Engineer: The target is the type II secretion system protein GspE N-terminal domain-containing protein from a Planctomycetota bacterium.

Target sequence: MTTRAPRMKFGQIAIMLGFVDEEQLDEALRVQRETSARGGRHKLLGLVMLELGMIDNAALIEILKRYEELESSVDETL

Starting antibody Fv, heavy (HC) and light (LC) chains each numbered sequentially: VH: EVKLVESEGGLVQPGSSMKFSCTASGFTINNHAMAWVRQVPGKGLEWVANIYAGGPLTDYLDSLKSRFIISRDNAKNILYLQMSSLKSEDTATYYCARLNRQRGFQYWGQGTTLTVSS VL: DIVMTQSQKFMSTSVGDRVSVTCKASQNIDSRLAWYQQKPGQSPKALIYSASTRASGVPDRFTGSGSGTDFTLTINNVQSEDLAYFCQQSLGSGATFGGGTKLEIK

A model of the two together, with the target as the first chain:
């Protein structure tokens, strides 16, 4: 079972902020699914991207901050 | 193969407007962050603007944001820079570039020269 | 705004020398630093990203080092060409470049 991002997904935010492109996102999603399929521990997409060298820790934190900002804004308006 | 080709430059008078285009090939422009970077003759490089993949998110050098607009036409695979109220200090070679914020500007066009002179 | 400073605008050197080009950031940028080479009349060419990782096709005589605020591009076996080198930071949403360092070959 894969952990899914909230309404605006982590991968979409990573692309929106300019850290990865769609080809990198597709690769990261493929690796995530392959790890889960082999019975390994399910990894969050950001950790997969970090391990693949697509982003560094500072980029991960920036994406997560934007993710939290978008989720808080949506919750407040609903 | 990734290629970026800027439109021809020009000589304009102060206060004029001009629009540069950059034709991208070898990739889909909407899937990447794209940028304009300029270089004043004999001087360093200055970032102008970014436009990000998938959406209308843009960033500008603060001093330029009131006069410059970055945009793209996804159907034609073209990046644009619309410049208005041009000043002599806007005289530069303008480069189209593909941006990755983790890795920087890995692909550059050949550059196109704007001269703003009375 | 993050200011990138290359304190040496010009450096004289000779073919075969080892040269170090420096770049200082006005605040901690971790390893988000790239180096570019520019030949006269040409667009910039990427050399180094993430402070120390060589871009594809870049020879190993170019090495990047540093983190935080102080960064160095080391060029071994300098070739006979009048070249410029620029640093660039990509922390935050924009990018800023150093003023550039030109090598003058004697």
């Amino acid at each position: 079972m894969t952990t899914r991002a909230p309404r605006m997904k982590f991968g979409q935010i990573a692309i929106m902020l300019g850290f990865v492109d769609e080809e990198q996102l597709d690769e990261a999603l493929r690796v995530q699914r392959e790890t889960s399929a082999r019975g390994g521990r399910h990894k969050l997409l950001g950790l997969v991207m970090l391990e693949l060298g697509m982003i560094d820790n500072a980029a991960l934190i920036e994406i997560l901050k934007r993710y939290e900002e978008l989720e808080s804004s949506v919750d407040e308006t609903l | 193969e990734v290629k970026l080709v800027e439109s021809e430059g020009g000589l304009v008078q102060p206060g004029s407007s001009m629009k540069f285009s950059c034709t991208a090939s070898g990739f889909t422009i909407n899937n990447h962050a794209m940028a304009w970077v300029r270089q004043v003759p004999g001087k360093g490089l200055e970032w102008v603007a970014n436009i990000y993949a998938g959406g209308p998110l843009t960033d500008y050098l603060d001093s330029l944001k009131s006069r410059f607009i970055i945009s793209r036409d996804n159907a034609k695979n073209i990046l644009y820079l619309q410049m208005s109220s041009l000043k002599s200090e806007d005289t530069a070679t303008y480069y189209c570039a593909r941006l990755n914020r983790q890795r920087g500007f890995q692909y550059w066009g050949q550059g196109t020269t704007l001269t703003v002179s009375s | 705004d993050i200011v990138m400073t290359q304190s040496q605008k010009f450096m004289s050197t000779s073919v075969g020398d080892r040269v170090s080009v420096t770049c200082k950031a006005s605040q901690n940028i971790d390893s988000r630093l790239a180096w570019y080479q520019q030949k006269p009349g040409q667009s910039p060419k990427a050399l180094i990203y993430s402070a120390s990782t060589r871009a594809s096709g870049v020879p190993d005589r170019f090495t990047g080092s540093g983190s935080g605020t102080d960064f160095t591009l080391t060029i071994n076996n300098v070739q006979s060409e009048d070249l410029a080198y620029f640093c660039q930071q990509s922390l935050g949403s924009g990018a800023t470049f150093g003023g550039g360092t030109k090598l003058e070959i004697k």

Analyst: Every structure and binding outcome here is computed, and nothing is measured.

Engineer: What does HC glutamine 102 to methionine, in CDR-H3, do to target engagement?

Analyst: It probably strengthens it, so this design becomes the parent. Glutamine packs on target Ile55 and hydrogen-bonds to target Asp56, including its backbone. Methionine gives up those bonds but rests against both residues and target Phe19, while LC Arg32 loses contact with target Ala59. This largely hydrophobic patch seems to suit a flexible, nonpolar side chain.

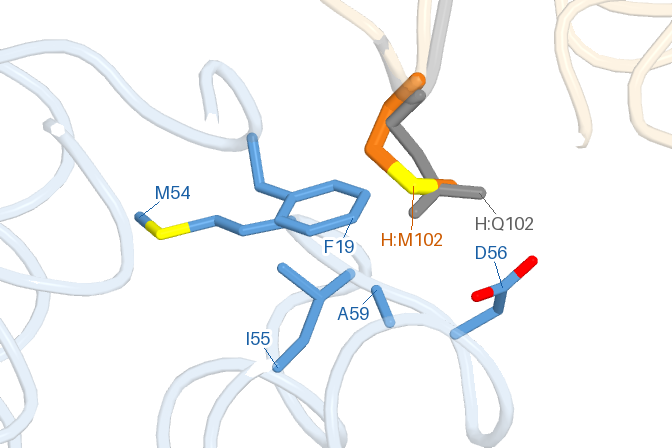
HC glutamine 102 to methionine beside target Phe19, Ile55 and Asp56, with the old side chain gray, the new one orange and target residues blue. Throughout, dashed lines are the polar contacts of just the one model drawn; some don't hold up in repeat predictions, and the text doesn't count them.

Engineer: Does HC alanine 53 to isoleucine, in CDR-H2, match, exceed or fall short of the parent?

Analyst: It falls short in the predictions, so alanine stays. Both side chains touch target Ile15, so the extra bulk finds no new partner, and HC Asn31 stops packing against target Glu22. A branched residue may nudge the neighboring loops out of place.

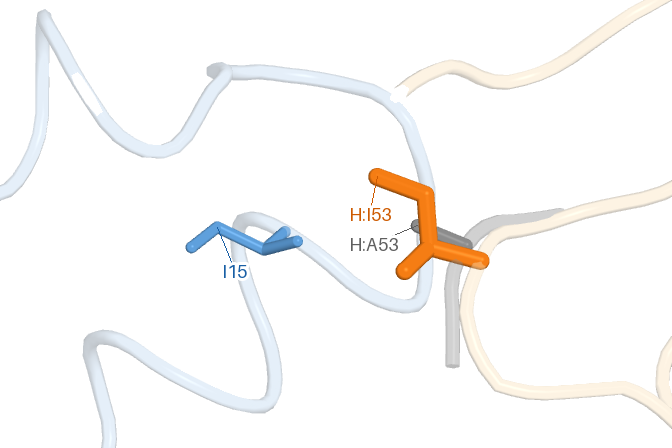
HC alanine 53 to isoleucine beside target Ile15.

Engineer: Does HC tyrosine 52 to alanine loosen the hold on the target?

Analyst: Yes, the predicted hold is reduced, and we keep tyrosine. Its ring lies against target Leu17, whereas alanine only grazes target Met16. A methyl group is presumably too small to cover these hydrophobic residues.

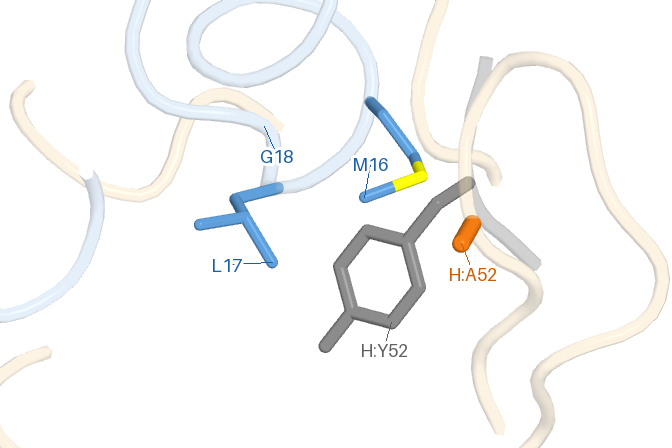
HC tyrosine 52 to alanine near target Met16, Leu17 and Gly18.

Engineer: Say we put HC asparagine 100 to lysine into CDR-H3. Gain, loss or no real change?

Analyst: A predicted loss, so the parent stands. Asparagine hydrogen-bonds to the backbone of target Phe19. Lysine trades that for a salt bridge to target Asp21 and a hydrogen bond to target Gln24. Meanwhile HC Asn31 loses target Glu22, and LC Asp30 ends up near the like-charged target Asp56. The new bonds apparently don't repay the disturbed fit.

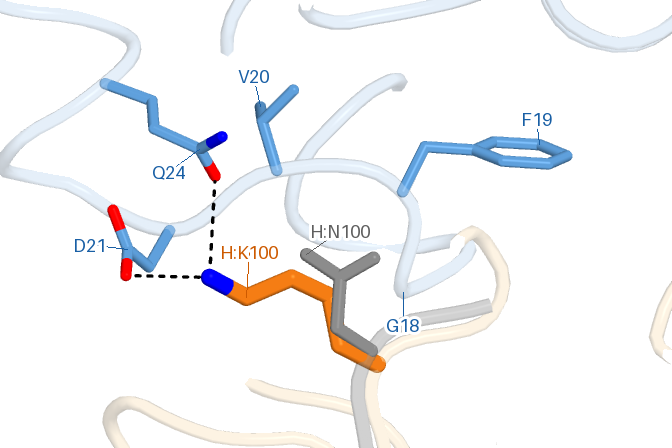
HC asparagine 100 to lysine near target Phe19, Asp21 and Gln24.

Engineer: With HC asparagine 31 to leucine, in CDR-H1, should we expect an improvement?

Analyst: No, expect no meaningful change, and asparagine stays. Leucine still packs against target Glu22 but cannot hydrogen-bond to it as asparagine does, which suggests that bond contributes little.

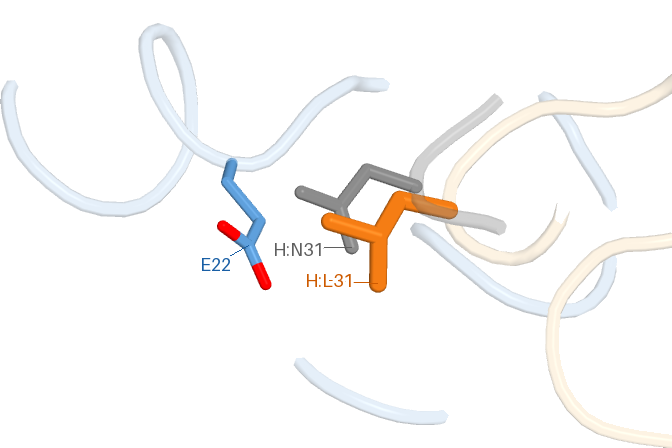
HC asparagine 31 to leucine beside target Glu22.

Engineer: Would HC arginine 101 to tyrosine raise or lower binding relative to the parent?

Analyst: Lower it sharply, by prediction, so we keep arginine. This CDR-H3 residue hydrogen-bonds to the backbones of target Leu17 and Gly18, packs on Gly18 and Phe19, and forms a salt bridge with target Glu62. The tyrosine design cannot be placed reliably on the target, so its contacts are unknown. Losing arginine's charge and reach is a plausible cause.

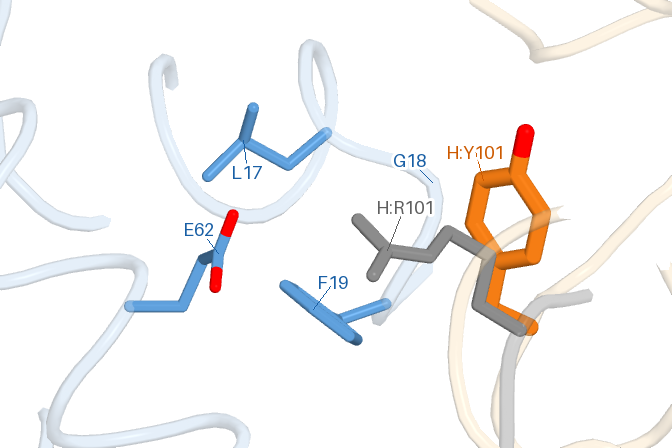
HC arginine 101 to tyrosine with target Leu17, Gly18, Phe19 and Glu62.

Engineer: What follows for engagement from HC alanine 33 to leucine, in CDR-H1?

Analyst: Probably stronger engagement, and this becomes the parent, with HC Met102 retained. Alanine hardly reaches target Gly18, while leucine packs against it. HC Tyr52 and Ala53 also gain contact with target Met16, Ala53 adding a backbone-to-backbone hydrogen bond, though HC His32 leaves target Asp21. Leucine may fill the space beside the glycine and help seat CDR-H2.

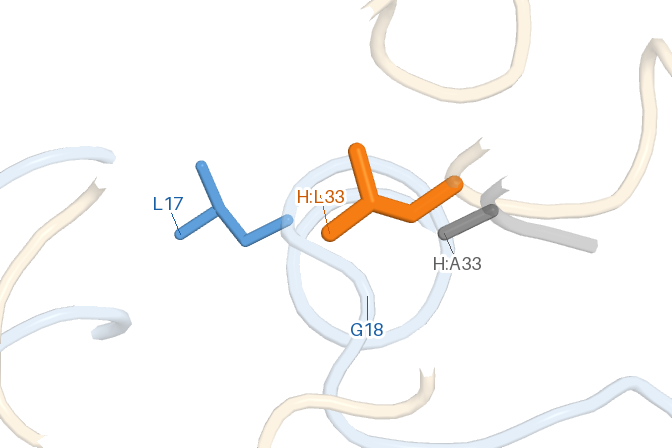
HC alanine 33 to leucine near target Leu17 and Gly18.

Engineer: How does HC isoleucine 29 to valine compare with this parent?

Analyst: It is predicted to bind about as well, and isoleucine stays. Neither side chain makes lasting contact with the target, and CDR-H1 seems to tolerate the slightly smaller residue.

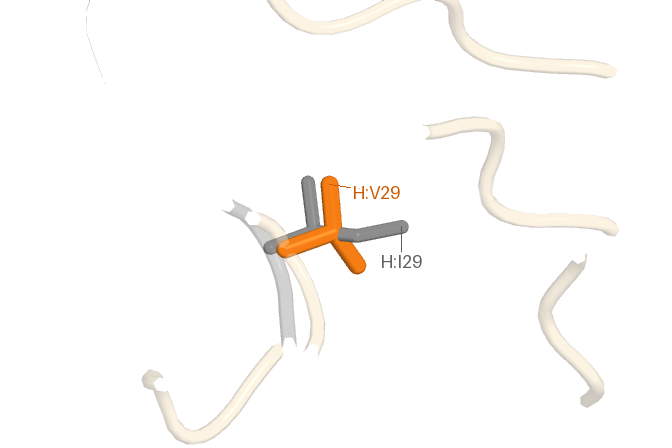
HC isoleucine 29 to valine, with no target residue close enough to draw.

Engineer: Does HC arginine 101 to leucine weaken the grip?

Analyst: Yes, the modelled grip is far weaker, so arginine remains. Leucine preserves the backbone bond to target Gly18 and the packing on Gly18 and Phe19. It loses the hydrogen bond to the target Leu17 backbone and the salt bridge to target Glu62. Together with the tyrosine design, this suggests that bulk cannot replace arginine's charged, hydrogen-bonding tip.

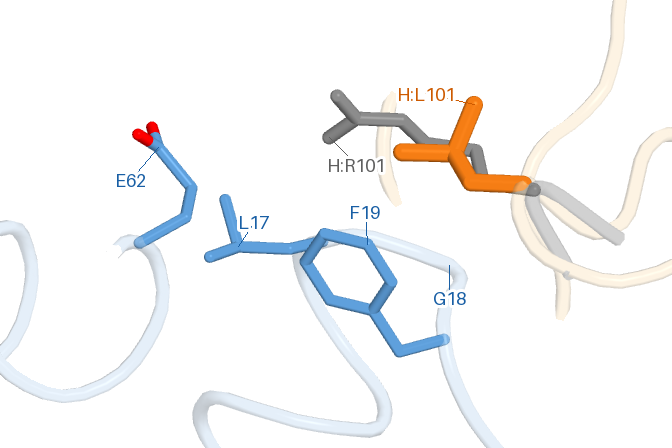
HC arginine 101 to leucine with target Leu17, Gly18, Phe19 and Glu62.

Engineer: Suppose we make HC asparagine 31 to serine. Does binding gain, lose or hold?

Analyst: No real change is predicted, and the parent is kept. In this parent asparagine simply packs on target Glu22, and serine swaps that for a hydrogen bond. Since leucine also makes little difference, the position looks permissive.

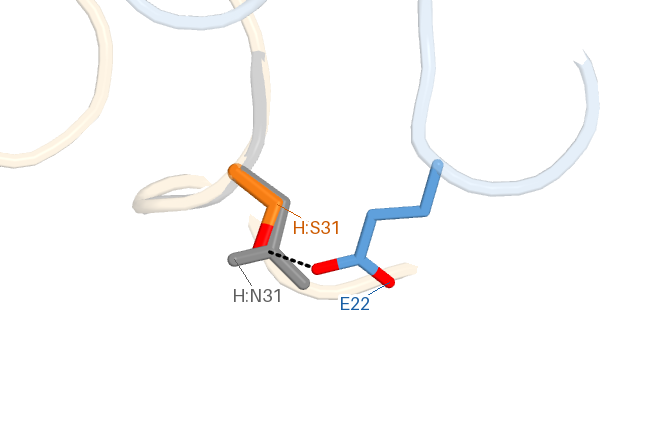
HC asparagine 31 to serine beside target Glu22.

Engineer: Should HC glycine 55 to valine, in CDR-H2, improve the binder?

Analyst: No, we expect much the same binding, so glycine stays. Glycine has no stable target contact, and valine reaches target Met16. However, HC Arg101 loses its hydrogen bond to the target Leu17 backbone, so the two effects may cancel.

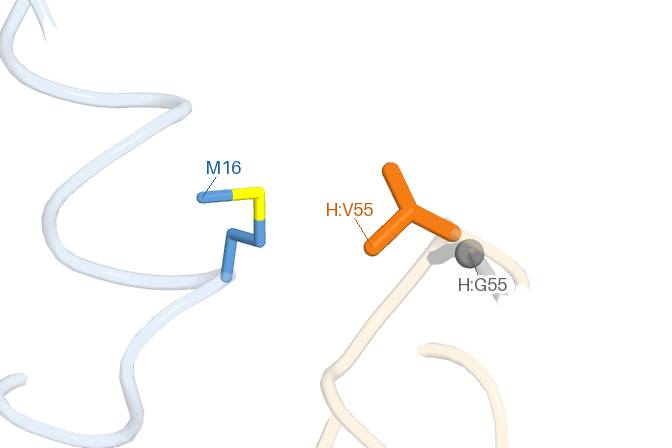
HC glycine 55 to valine beside target Met16.

Engineer: Would HC leucine 33 to tyrosine move binding up or down?

Analyst: Down, most likely, so we keep leucine. Tyrosine still packs on target Gly18 and adds target Leu17, so the contacts alone don't explain the decline. With alanine also predicted weaker than leucine, a medium-sized aliphatic side chain may simply fit best.

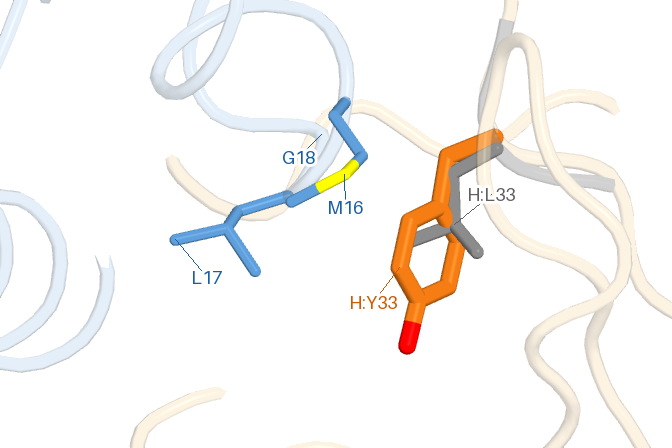
HC leucine 33 to tyrosine near target Met16, Leu17 and Gly18.

Engineer: What is the consequence of HC tyrosine 52 to phenylalanine?

Analyst: Probably little change in engagement, and tyrosine remains. Both rings lie against target Met16 and Leu17. Given the predicted loss with alanine, the ring appears to do the work, and the hydroxyl looks dispensable.

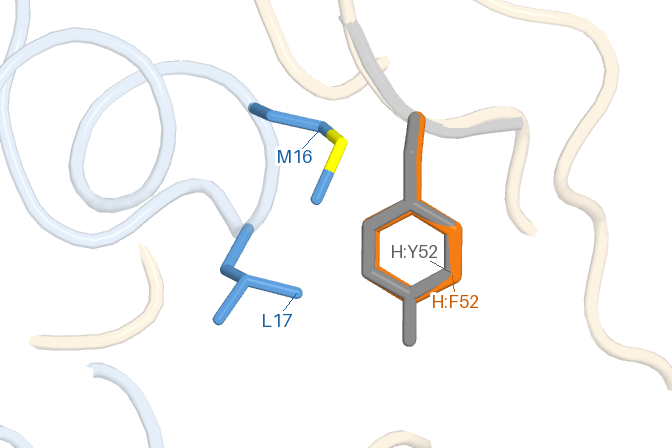
HC tyrosine 52 to phenylalanine beside target Met16 and Leu17.

Engineer: Does LC aspartate 30 to asparagine, in CDR-L1, beat, equal or trail the parent?

Analyst: It roughly equals it in the predictions, and is not carried forward. Neither residue touches the target consistently, which may be why removing the negative charge matters so little.

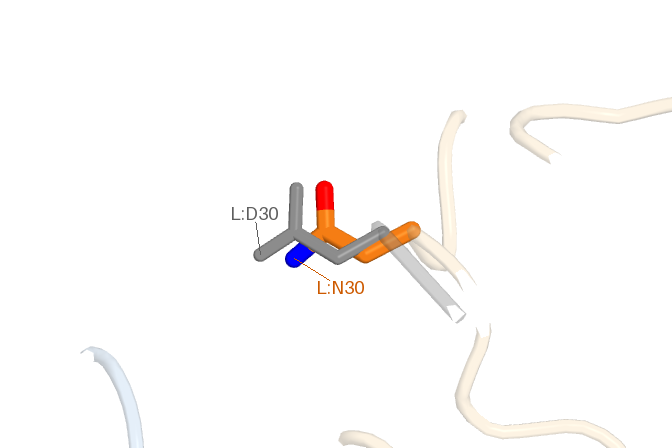
LC aspartate 30 to asparagine, with no target residue close enough to draw.

Engineer: Does HC methionine 102 to glycine reduce the hold?

Analyst: Yes, the predicted hold drops steeply, so methionine stays. Its packing against target Phe19, Ile55 and Asp56 shrinks to a faint touch on Phe19. HC Asn100 switches its hydrogen bond from the target Phe19 backbone to target Gln24, and LC Asp30 comes close to the similarly charged target Asp56. Glycine probably leaves the patch uncovered and lets CDR-H3 shift.

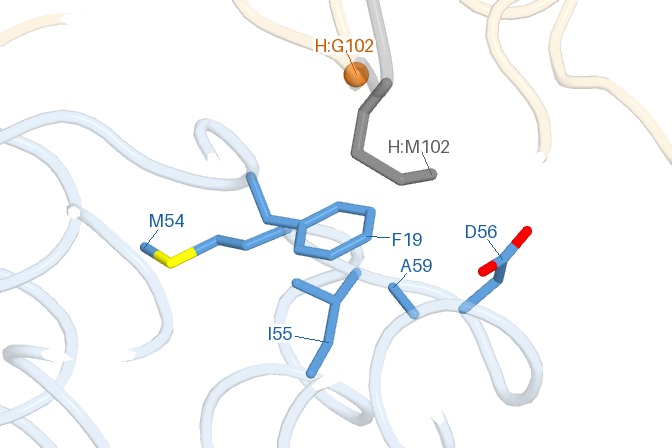
HC methionine 102 to glycine near target Phe19, Ile55 and Asp56.

Engineer: Which design is best overall?

Analyst: The one with two substitutions, HC glutamine 102 to methionine and HC alanine 33 to leucine. It is predicted to bind far better than the starting antibody, though the modelled interface carries only moderate confidence.

Its sequence: VH: EVKLVESEGGLVQPGSSMKFSCTASGFTINNHLMAWVRQVPGKGLEWVANIYAGGPLTDYLDSLKSRFIISRDNAKNILYLQMSSLKSEDTATYYCARLNRMRGFQYWGQGTTLTVSS VL: DIVMTQSQKFMSTSVGDRVSVTCKASQNIDSRLAWYQQKPGQSPKALIYSASTRASGVPDRFTGSGSGTDFTLTINNVQSEDLAYFCQQSLGSGATFGGGTKLEIK

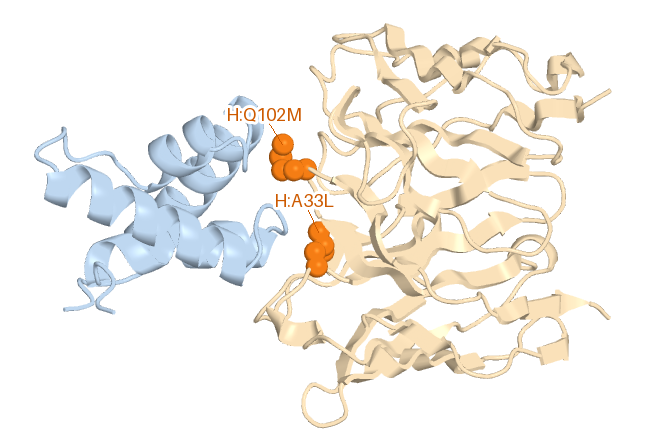
The whole final complex, with the target pale blue, the binder pale orange and the side chains that differ from the start as orange spheres.

Engineer: So what does this target want from a binder?

Analyst: The predictions favor a close fit along the target stretch from Ile15 to Phe19, led by the heavy chain. They favor arginine at HC 101, reaching the target backbone and Glu62, and methionine at HC 102, covering target Phe19 and Ile55. Around these, they prefer leucine at HC 33 against target Gly18, an aromatic ring at HC 52 over target Met16 and Leu17, a small alanine at HC 53, and asparagine at HC 100 bonding to the target Phe19 backbone. LC Arg32 pairs with target Asp56, but no substitution tests its importance.

HC 29, 31 and 55 and LC 30 appear tolerant of the changes tried. The predictions argue most strongly against replacing HC Arg101 with an uncharged residue or stripping the side chain from HC 102. They also disfavor alanine at HC 52, tyrosine at HC 33, isoleucine at HC 53 and lysine at HC 100. Added bulk or a new salt bridge does not by itself improve predicted binding here.